Reshaping a minibinder against a DUF3024 protein

The target is a DUF3024 domain-containing protein from Spirochaetae bacterium HGW-Spirochaetae-6, possibly a single domain of it: MPFNDIEKFKYEKIADKFLEKRRPPIHIRNKLDISYKIIDTSIEIYEIRPSWRDEKEILETPVAKAKFIKKTKTWKIYWQRADLKWHKYDPNPEVQLLDDFFKIVDEDKNCCFWG

The starting binder is an 86-residue minibinder: DRLKKLRRMKEMAEKILKMIENGEDPEKIRKEIEEFKRFIQRNPIFPMKLRMFEYLEFRGKDYPEAFAVFEWKLKQLLRRLRRLLQ

Backbone model:
């Protein structure tokens, strides 16, 4: 079951706050930006850039994912490795608060998310 | 060891950033960036993504724009390295 409207609004506010902090300066944004999507019960963070071949084509590169687990009311954390697949984030595989997910991604203590 | 590799990585990143800020010869800057990329590849203490290098490899002639994105990513990496080395 996807998030209801109240849940979605709450999570969007948290994600928007993260985005405000992490977005590059405005003069870089047409070459590199950051976004998120809420998909079912997951929040996915992306880097956005124009394609090298056709600058009108926008490419979205996955960075991190938080999947809500309704049974435990926790968030499982995933990251995308060089194989372009989602992998469990072993240093902190699960957190209770969505805010903790964004803090982990922002700090990136293991250089897994940003590059 | 891990700390020595982190310190070397920070040193290389700081050198490159200073060269960019000083407007040094682009070819010299690119050589230092290649050394940095090779260091990361040979010292896989991180599962670090190499996307930051793609901007320079593909956009070589758009010098200010290519270095602007790389410079931003390098600054973010330096912030992380400095926190890890505190």

The site on the target includes a largely hydrophobic patch (Pro24, Pro25, Ile28, Leu32), strand residues such as Glu47, Arg49, Trp79 and Gln80, a loop carrying Trp52, and the C-terminal stretch from Asp106 to Gly115. The binder meets it mainly with its third and fourth helices. All structures and binding changes described here are computed, and none is measured. Each design is compared with the parent sequence, meaning the best one found up to that point.

1. The first design puts phenylalanine in place of the binder's Arg59, a third-helix residue with no steady target contact. Predicted binding is unchanged. The ring packs against target Lys31, but that lysine loses its salt bridge to binder Glu65, so gain and loss may cancel. The parent sequence stays.

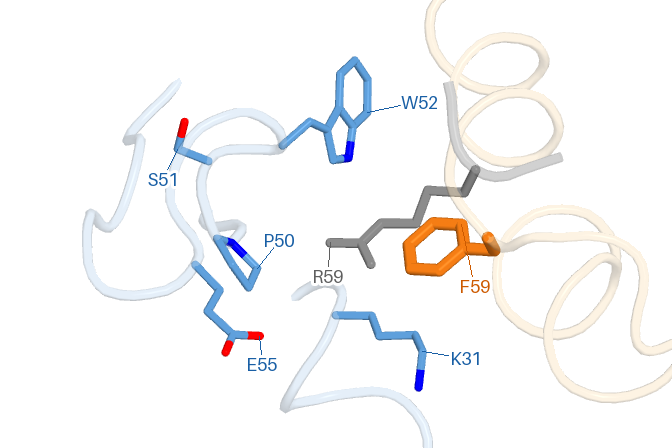
Phenylalanine in place of binder Arg59 near target Lys31 and Trp52, with the old side chain gray, the new one orange and target residues blue. Throughout, dashed lines are the polar contacts of just the one model drawn; the description keeps to bonds found in a majority of the models.

2. Asparagine goes in place of Arg80 on the binder's fourth helix, where the arginine forms a salt bridge with target Asp108 and lies near the like charge of target Arg22. The design scores about level with the parent sequence in silico and is not kept. Asn80 hydrogen-bonds to the backbone of Asp108, suggesting that another polar contact can stand in for the salt bridge here.

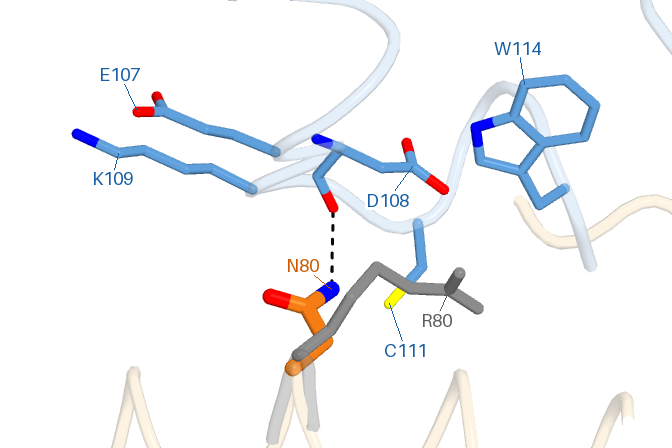
Asparagine in place of binder Arg80, with target Asp108, Cys111 and Trp114.

3. Next comes lysine in place of Met48, a third-helix binder residue that only grazes target Cys111. The modelled interaction gets stronger. Lys48 hydrogen-bonds to the backbone of target Gln80, packs on target Cys112 and Phe113, and makes a main-chain hydrogen bond with Cys111, although binder Lys49 gives up its own bond to Gln80. Lysine probably suits this spot because its long carbon chain can pack while its amine reaches a backbone carbonyl. This becomes the parent sequence.

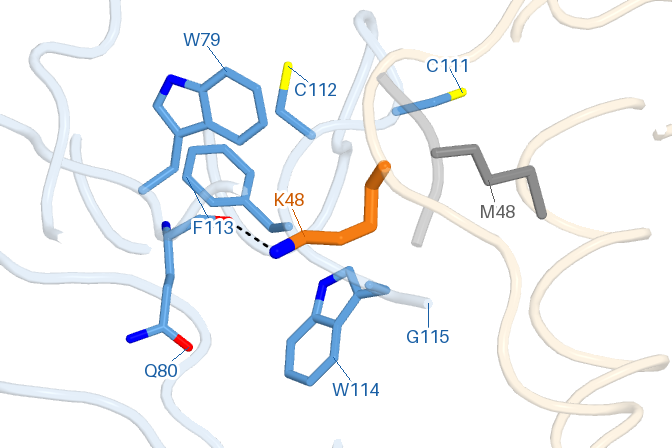
Lysine in place of binder Met48, with target Gln80, Cys111, Cys112 and Phe113.

4. This design has tyrosine in place of the binder's Phe46, threonine in place of Arg51 and tyrosine in place of Arg80. On the target, the loop residue Phe46 packs on Cys111, Arg51 brushes Gly115, and Arg80 packs on Cys111 and pairs with Asp108. The combination underperforms in silico and is dropped. Tyr46 keeps its packing and Thr51 makes a main-chain bond with Gly115, but Tyr80 hardly reaches Asp108, and binder Lys48 loses its bond to Cys111. Either loss could contribute.

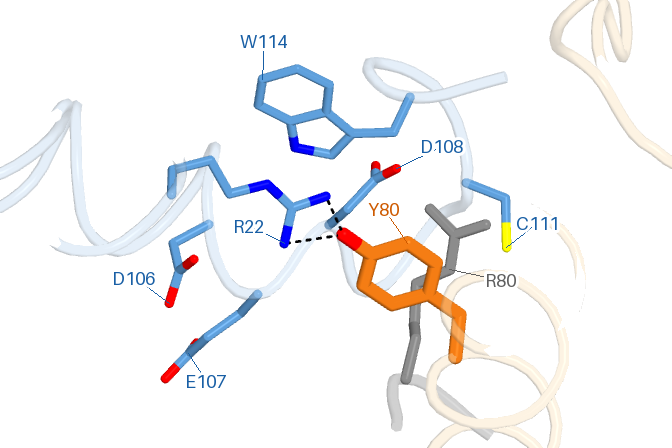
Tyrosine in place of binder Arg80, with target Arg22, Asp108 and Cys111.

5. The binder's third helix takes valine in place of Pro47, glutamate in place of Lys48 and proline in place of Arg59. Pro47 packs on target Trp79, Cys111 and Cys112, Lys48 bonds to the target backbone at Gln80 and Cys111, and Arg59 has no steady partner. The modelled interface deteriorates sharply, so the parent sequence stands. The pose shifts, Val47 only skims Cys111, and Glu48 forms a salt bridge with target Arg81. Glutamate cannot donate a hydrogen bond to a carbonyl as lysine does, and proline may strain the helix, but their effects cannot be separated.

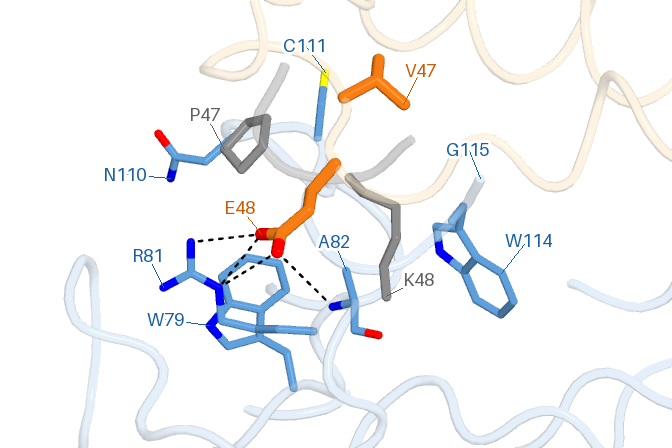
Glutamate in place of binder Lys48 and valine in place of Pro47, with target Trp79, Arg81 and Cys111.

6. On the binder's fourth helix, leucine goes in place of Glu65, glutamate in place of Val69 and phenylalanine in place of Arg83. Glu65 rests on target Lys31, Val69 on target Lys31 and Leu32, and Arg83 lightly touches target Asp106 and Glu107. Predicted binding is greatly reduced, and the swaps are discarded. Leu65 still meets Lys31 and Phe83 packs on target Lys109, while Glu69 loses the valine's packing. A charge beside the hydrophobic patch is a plausible cause, though it is not tested alone.

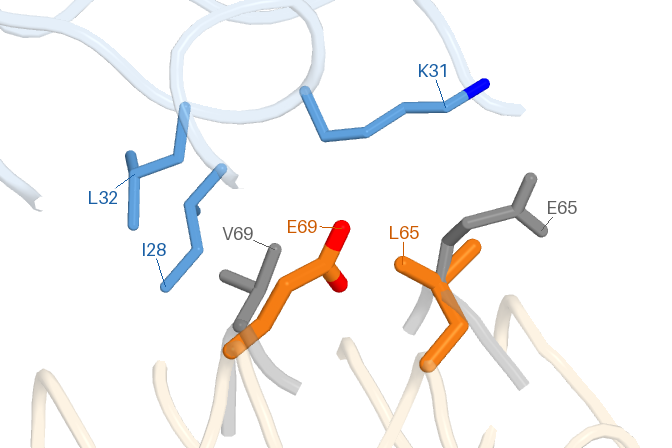
Glutamate in place of binder Val69 and leucine in place of Glu65, with target Ile28, Lys31 and Leu32.

7. Leucine is tried in place of the binder's Arg80, which packs on target Cys111 and forms the salt bridge with target Asp108. In silico, the design scores far below the parent sequence, which is retained. Leu80 keeps only the Cys111 packing, and binder Tyr55 and Phe58 come away from target Trp52. Unlike the earlier asparagine, leucine offers no hydrogen bond to this acidic stretch, which may explain the difference.

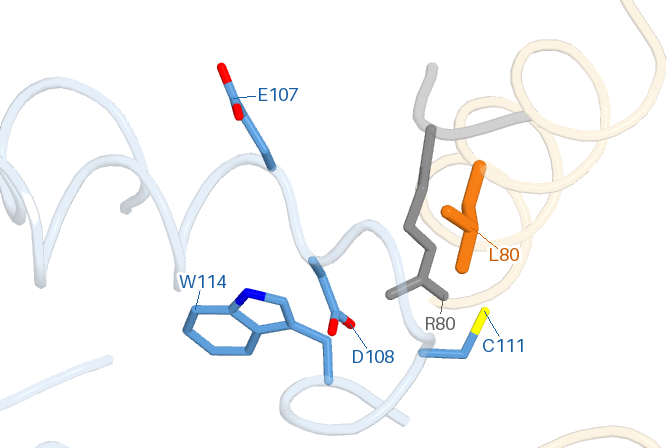
Leucine in place of binder Arg80, with target Asp108, Cys111 and Trp114.

8. Here the binder carries tyrosine in place of Phe46, phenylalanine in place of Glu65 and alanine in place of Arg80. The old residues touch target Cys111, Lys31, and Asp108 with Cys111, respectively. The design underperforms badly in silico and is set aside. The model cannot place the binder with any confidence, so there are no new contacts to interpret. Losing the polar side chain at 80 would fit the leucine result, but the other swaps may matter too.

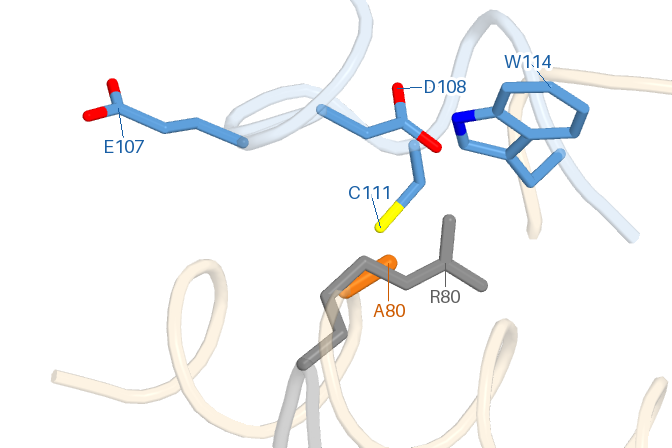
Alanine in place of binder Arg80, with target Glu107, Asp108 and Cys111.

9. Serine goes in place of the binder's Lys48, which bonds to the backbone of target Gln80 and Cys111 and lies against target Cys112 and Phe113. The modelled interaction gets much weaker, and lysine stays. Ser48 still bonds to Cys111 and packs on Cys112, but it reaches neither Gln80 nor Phe113. Polarity alone seems insufficient without length.

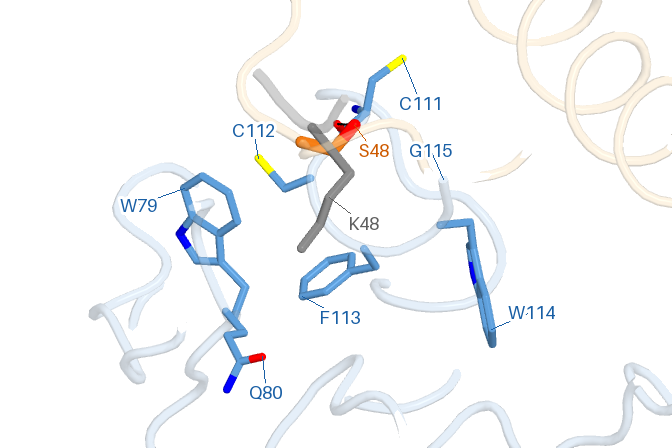
Serine in place of binder Lys48, with target Gln80, Cys111, Cys112 and Phe113.

10. With tryptophan in place of Tyr55, the binder's third helix changes a residue that packs on target Arg49 and Trp52. The modelled interface holds about steady, and the swap is not carried forward. The larger ring keeps Arg49 and exchanges Trp52 for target Lys31 and Leu32, apparently an even trade.

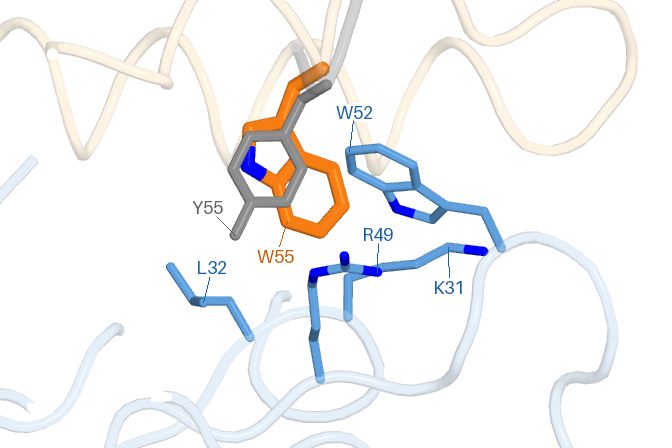
Tryptophan in place of binder Tyr55, with target Lys31, Leu32, Arg49 and Trp52.

11. Further along that helix, glutamine goes in place of the binder's Phe58, which packs on target Trp52. This design outperforms the parent sequence in silico and replaces it. Gln58 packs on the same tryptophan, so the contacts do not explain the gain. A polar side chain may simply sit more comfortably at the edge of the interface.

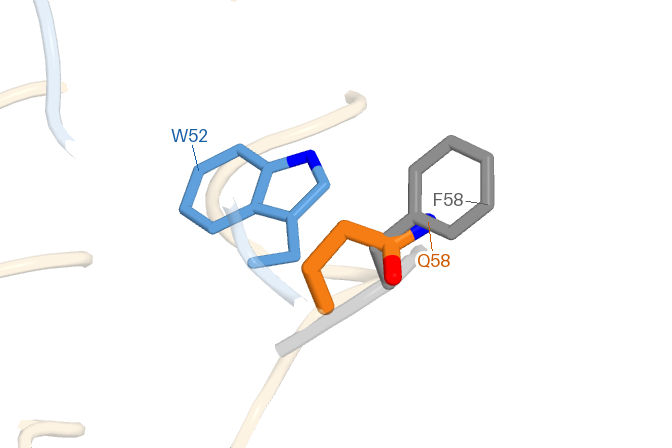
Glutamine in place of binder Phe58, with target Trp52.

12. Leucine in place of Arg80 is now tested in the binder carrying Gln58. Besides its contacts with target Asp108 and Cys111, the arginine here hydrogen-bonds to the backbone of target Trp114. Predicted binding is reduced, so arginine remains. Leu80 again keeps only Cys111, and binder Leu84 loses its packing on target Lys109. Getting the same direction in both backgrounds supports a role for polar contacts at this position.

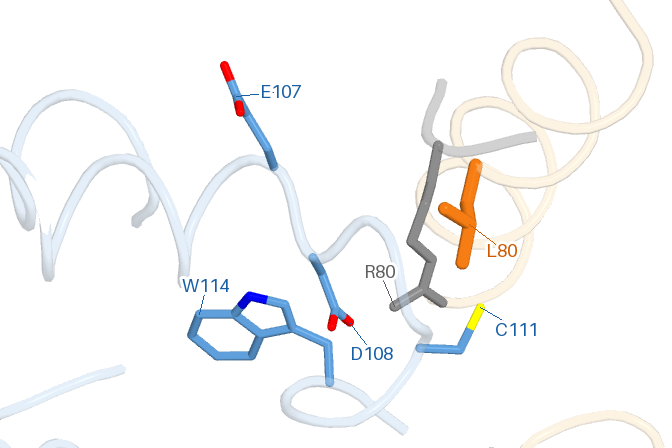
Leucine in place of binder Arg80, with target Glu107, Asp108, Cys111 and Trp114.

13. This design puts leucine in place of the binder's Lys48, the partner of target Gln80, Cys111, Cys112 and Phe113. The modelled interface deteriorates, and the swap is rejected. Leu48 makes only glancing contact with the target's C-terminal stretch, although binder Lys49 picks up backbone bonds to Gln80 and Cys112. Taken with methionine and serine, this suggests that position 48 needs both reach and a hydrogen-bond donor.

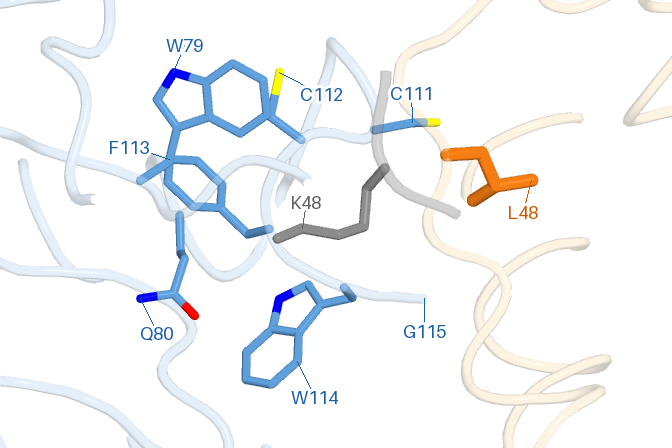
Leucine in place of binder Lys48, with target Gln80, Cys111, Trp114 and Gly115.

14. Phenylalanine in place of the binder's Tyr55 removes the hydroxyl from the ring that lies on target Arg49 and Trp52. Predicted binding is essentially unchanged, and so the parent sequence stays. Phe55 packs on the same residues, implying that the hydroxyl adds little.

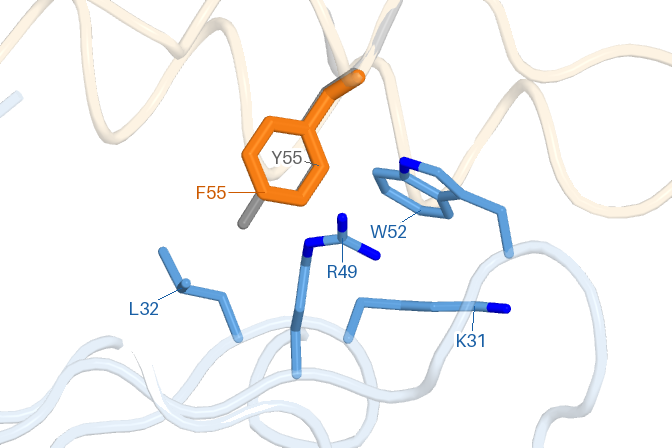
Phenylalanine in place of binder Tyr55, with target Arg49 and Trp52.

15. The binder receives glutamate in place of Leu50, glutamate in place of Asp62 and lysine in place of Glu65. Leu50 packs on target Gly115, the loop residue Asp62 forms a salt bridge with target Lys31, and Glu65 packs on Lys31 and hydrogen-bonds to target Asn30. The design scores far below the parent sequence in silico and goes no further. Neither new glutamate finds a steady partner, and Lys65 scarcely meets Lys31. Replacing an acid with a like charge beside that lysine may hurt, as may the lost leucine packing.

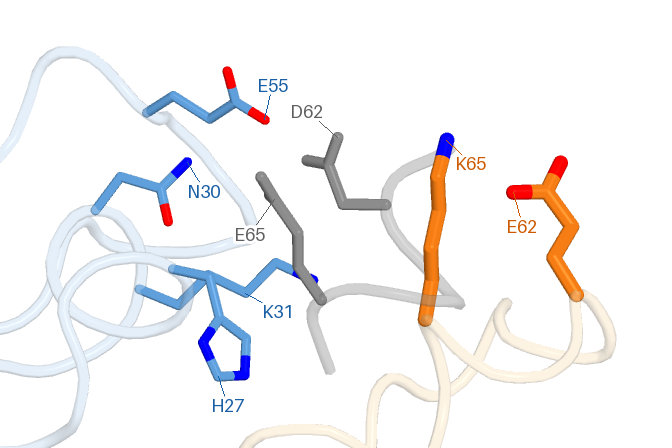
Lysine in place of binder Glu65 and glutamate in place of Asp62, with target Asn30, Lys31 and Glu55.

16. The next binder has arginine in place of Pro47, glutamine in place of Tyr55 and phenylalanine in place of Trp72. On the target, Pro47 packs on Trp79, Cys111 and Cys112, Tyr55 on Arg49 and Trp52, and the fourth helix's Trp72 on the hydrophobic patch. The modelled interface improves, making this the parent sequence. The pose shifts: Arg47 has no steady contact, Gln55 hydrogen-bonds to the backbone of target Lys31, and Phe72 covers the same patch residues. Binder Lys49 gains a salt bridge with target Asp108, and binder Arg2 bonds to the backbone of target Lys109. The new seating may account for the gain, which cannot be assigned to any one swap.

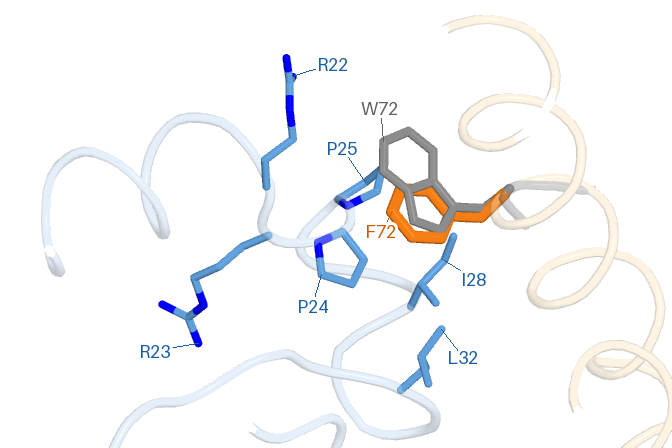
Phenylalanine in place of binder Trp72, with target Pro24, Pro25, Ile28 and Leu32.

17. Alanine goes in place of Glu54, a third-helix binder residue in light contact with target Arg49. The modelled interaction gets far weaker, and glutamate is kept. Ala54 has no steady contact and the pose shifts, separating binder Arg2, Phe46 and Lys48 from target Lys109, Cys111 and Gln80, respectively. The old contact seems too small to explain this, though the glutamate's charge might help orient the binder.

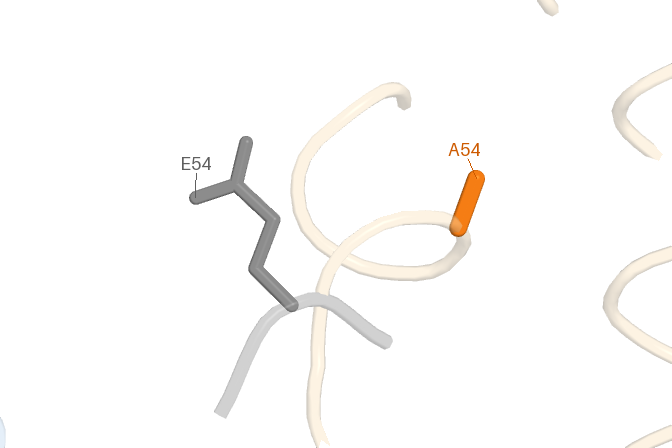
Alanine in place of binder Glu54, with the old binder laid onto the new pose and no target residue close enough to draw.

18. This design combines alanine in place of the binder's Arg2, glutamate in place of Ile45 and lysine in place of Arg59. Arg2, on the first helix, hydrogen-bonds to target Lys109 and Asn110, the loop residue Ile45 brushes target Asn110 and Cys111, and Arg59 now packs on target Trp52. Predicted binding is greatly reduced, and none of the swaps is kept. The new residues all lack steady contacts, and binder Arg51 loses its salt bridge with target Glu47. These losses probably add up.

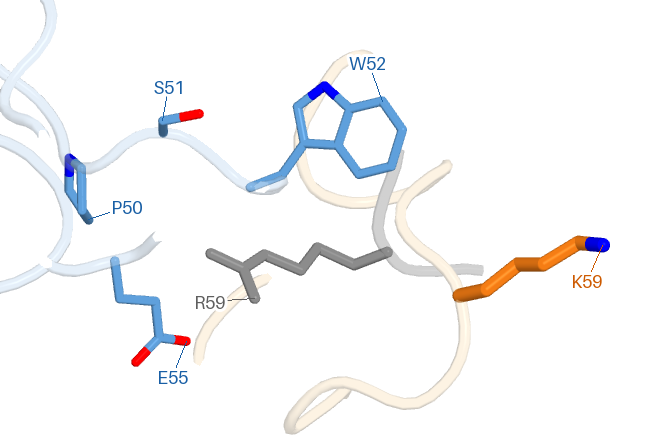
Lysine in place of binder Arg59, with target Pro50, Ser51 and Trp52.

19. Isoleucine goes in place of the binder's Met52, lysine in place of Arg80 and tyrosine in place of Leu84. Met52 grazes target Gly115, Arg80 now bonds to the backbone of target Asp106 and packs on target Trp114, and Leu84 rests on target Lys109. The design underperforms by a wide margin in silico, leaving the parent sequence in place. Ile52 and Tyr84 keep the old partners, while Lys80 exchanges its position's contacts for packing on target Glu107 and a salt bridge with target Asp108. That bridge does not rescue the design, and the contacts leave the cause unclear.

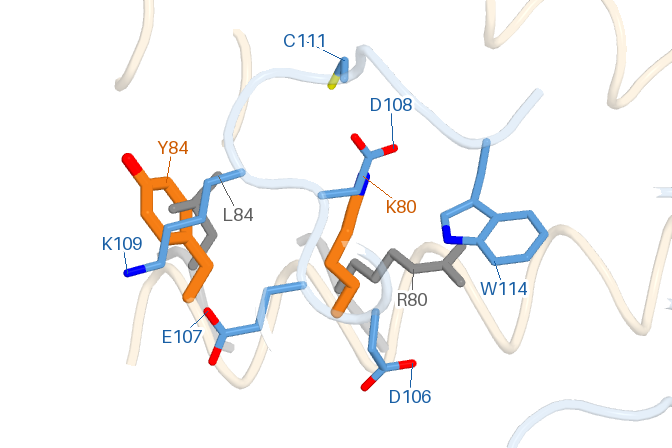
Lysine in place of binder Arg80 and tyrosine in place of Leu84, with target Asp106, Asp108, Lys109 and Trp114.

The best overall is design 16, which carries Arg47, Lys48, Gln55, Gln58 and Phe72. It has a confidently modelled interface and scores far above the starting binder in silico: DRLKKLRRMKEMAEKILKMIENGEDPEKIRKEIEEFKRFIQRNPIFRKKLRMFEQLEQRGKDYPEAFAVFEFKLKQLLRRLRRLLQ

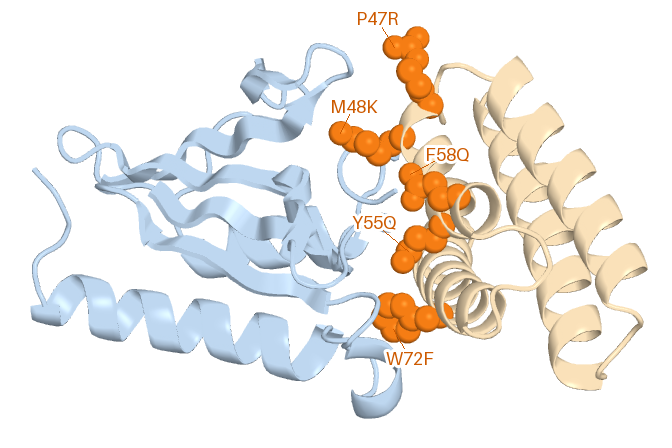
The whole final complex, with the target pale blue, the binder pale orange and the side chains that differ from the start as orange spheres.

Against this target, the predictions favor a binder that reaches the C-terminal stretch with long, hydrogen-bonding side chains. The clearest case is lysine at binder position 48, which bonds to the backbone of target Gln80 and Cys112 in the final model. Position 80 favors a polar side chain, with arginine retained throughout and asparagine tolerated in the starting binder. Binder Arg2, Lys49, Arg79 and Arg83 add polar contacts along target Asp106 to Asn110, while binder Arg51 and Lys73 pair with target Glu47, although none of these is swapped alone.

The modelled interface also keeps nonpolar packing, with an aromatic ring at binder position 72 and valine at 69 on the hydrophobic patch, and binder Phe46 on target Cys111. Beside target Trp52, glutamine is favored over phenylalanine at binder position 58. Position 55 accepts several rings, and glutamine as part of a combination, while Glu54 appears worth keeping despite its faint contact.

The predictions disfavor short or nonpolar side chains at binder position 48, leucine at 80 and alanine at 54. On the weaker evidence of combined swaps, they also disfavor an acid at 48 or 69, a positive charge at 65 facing target Lys31, and removal of the binder's Arg2 and Arg59.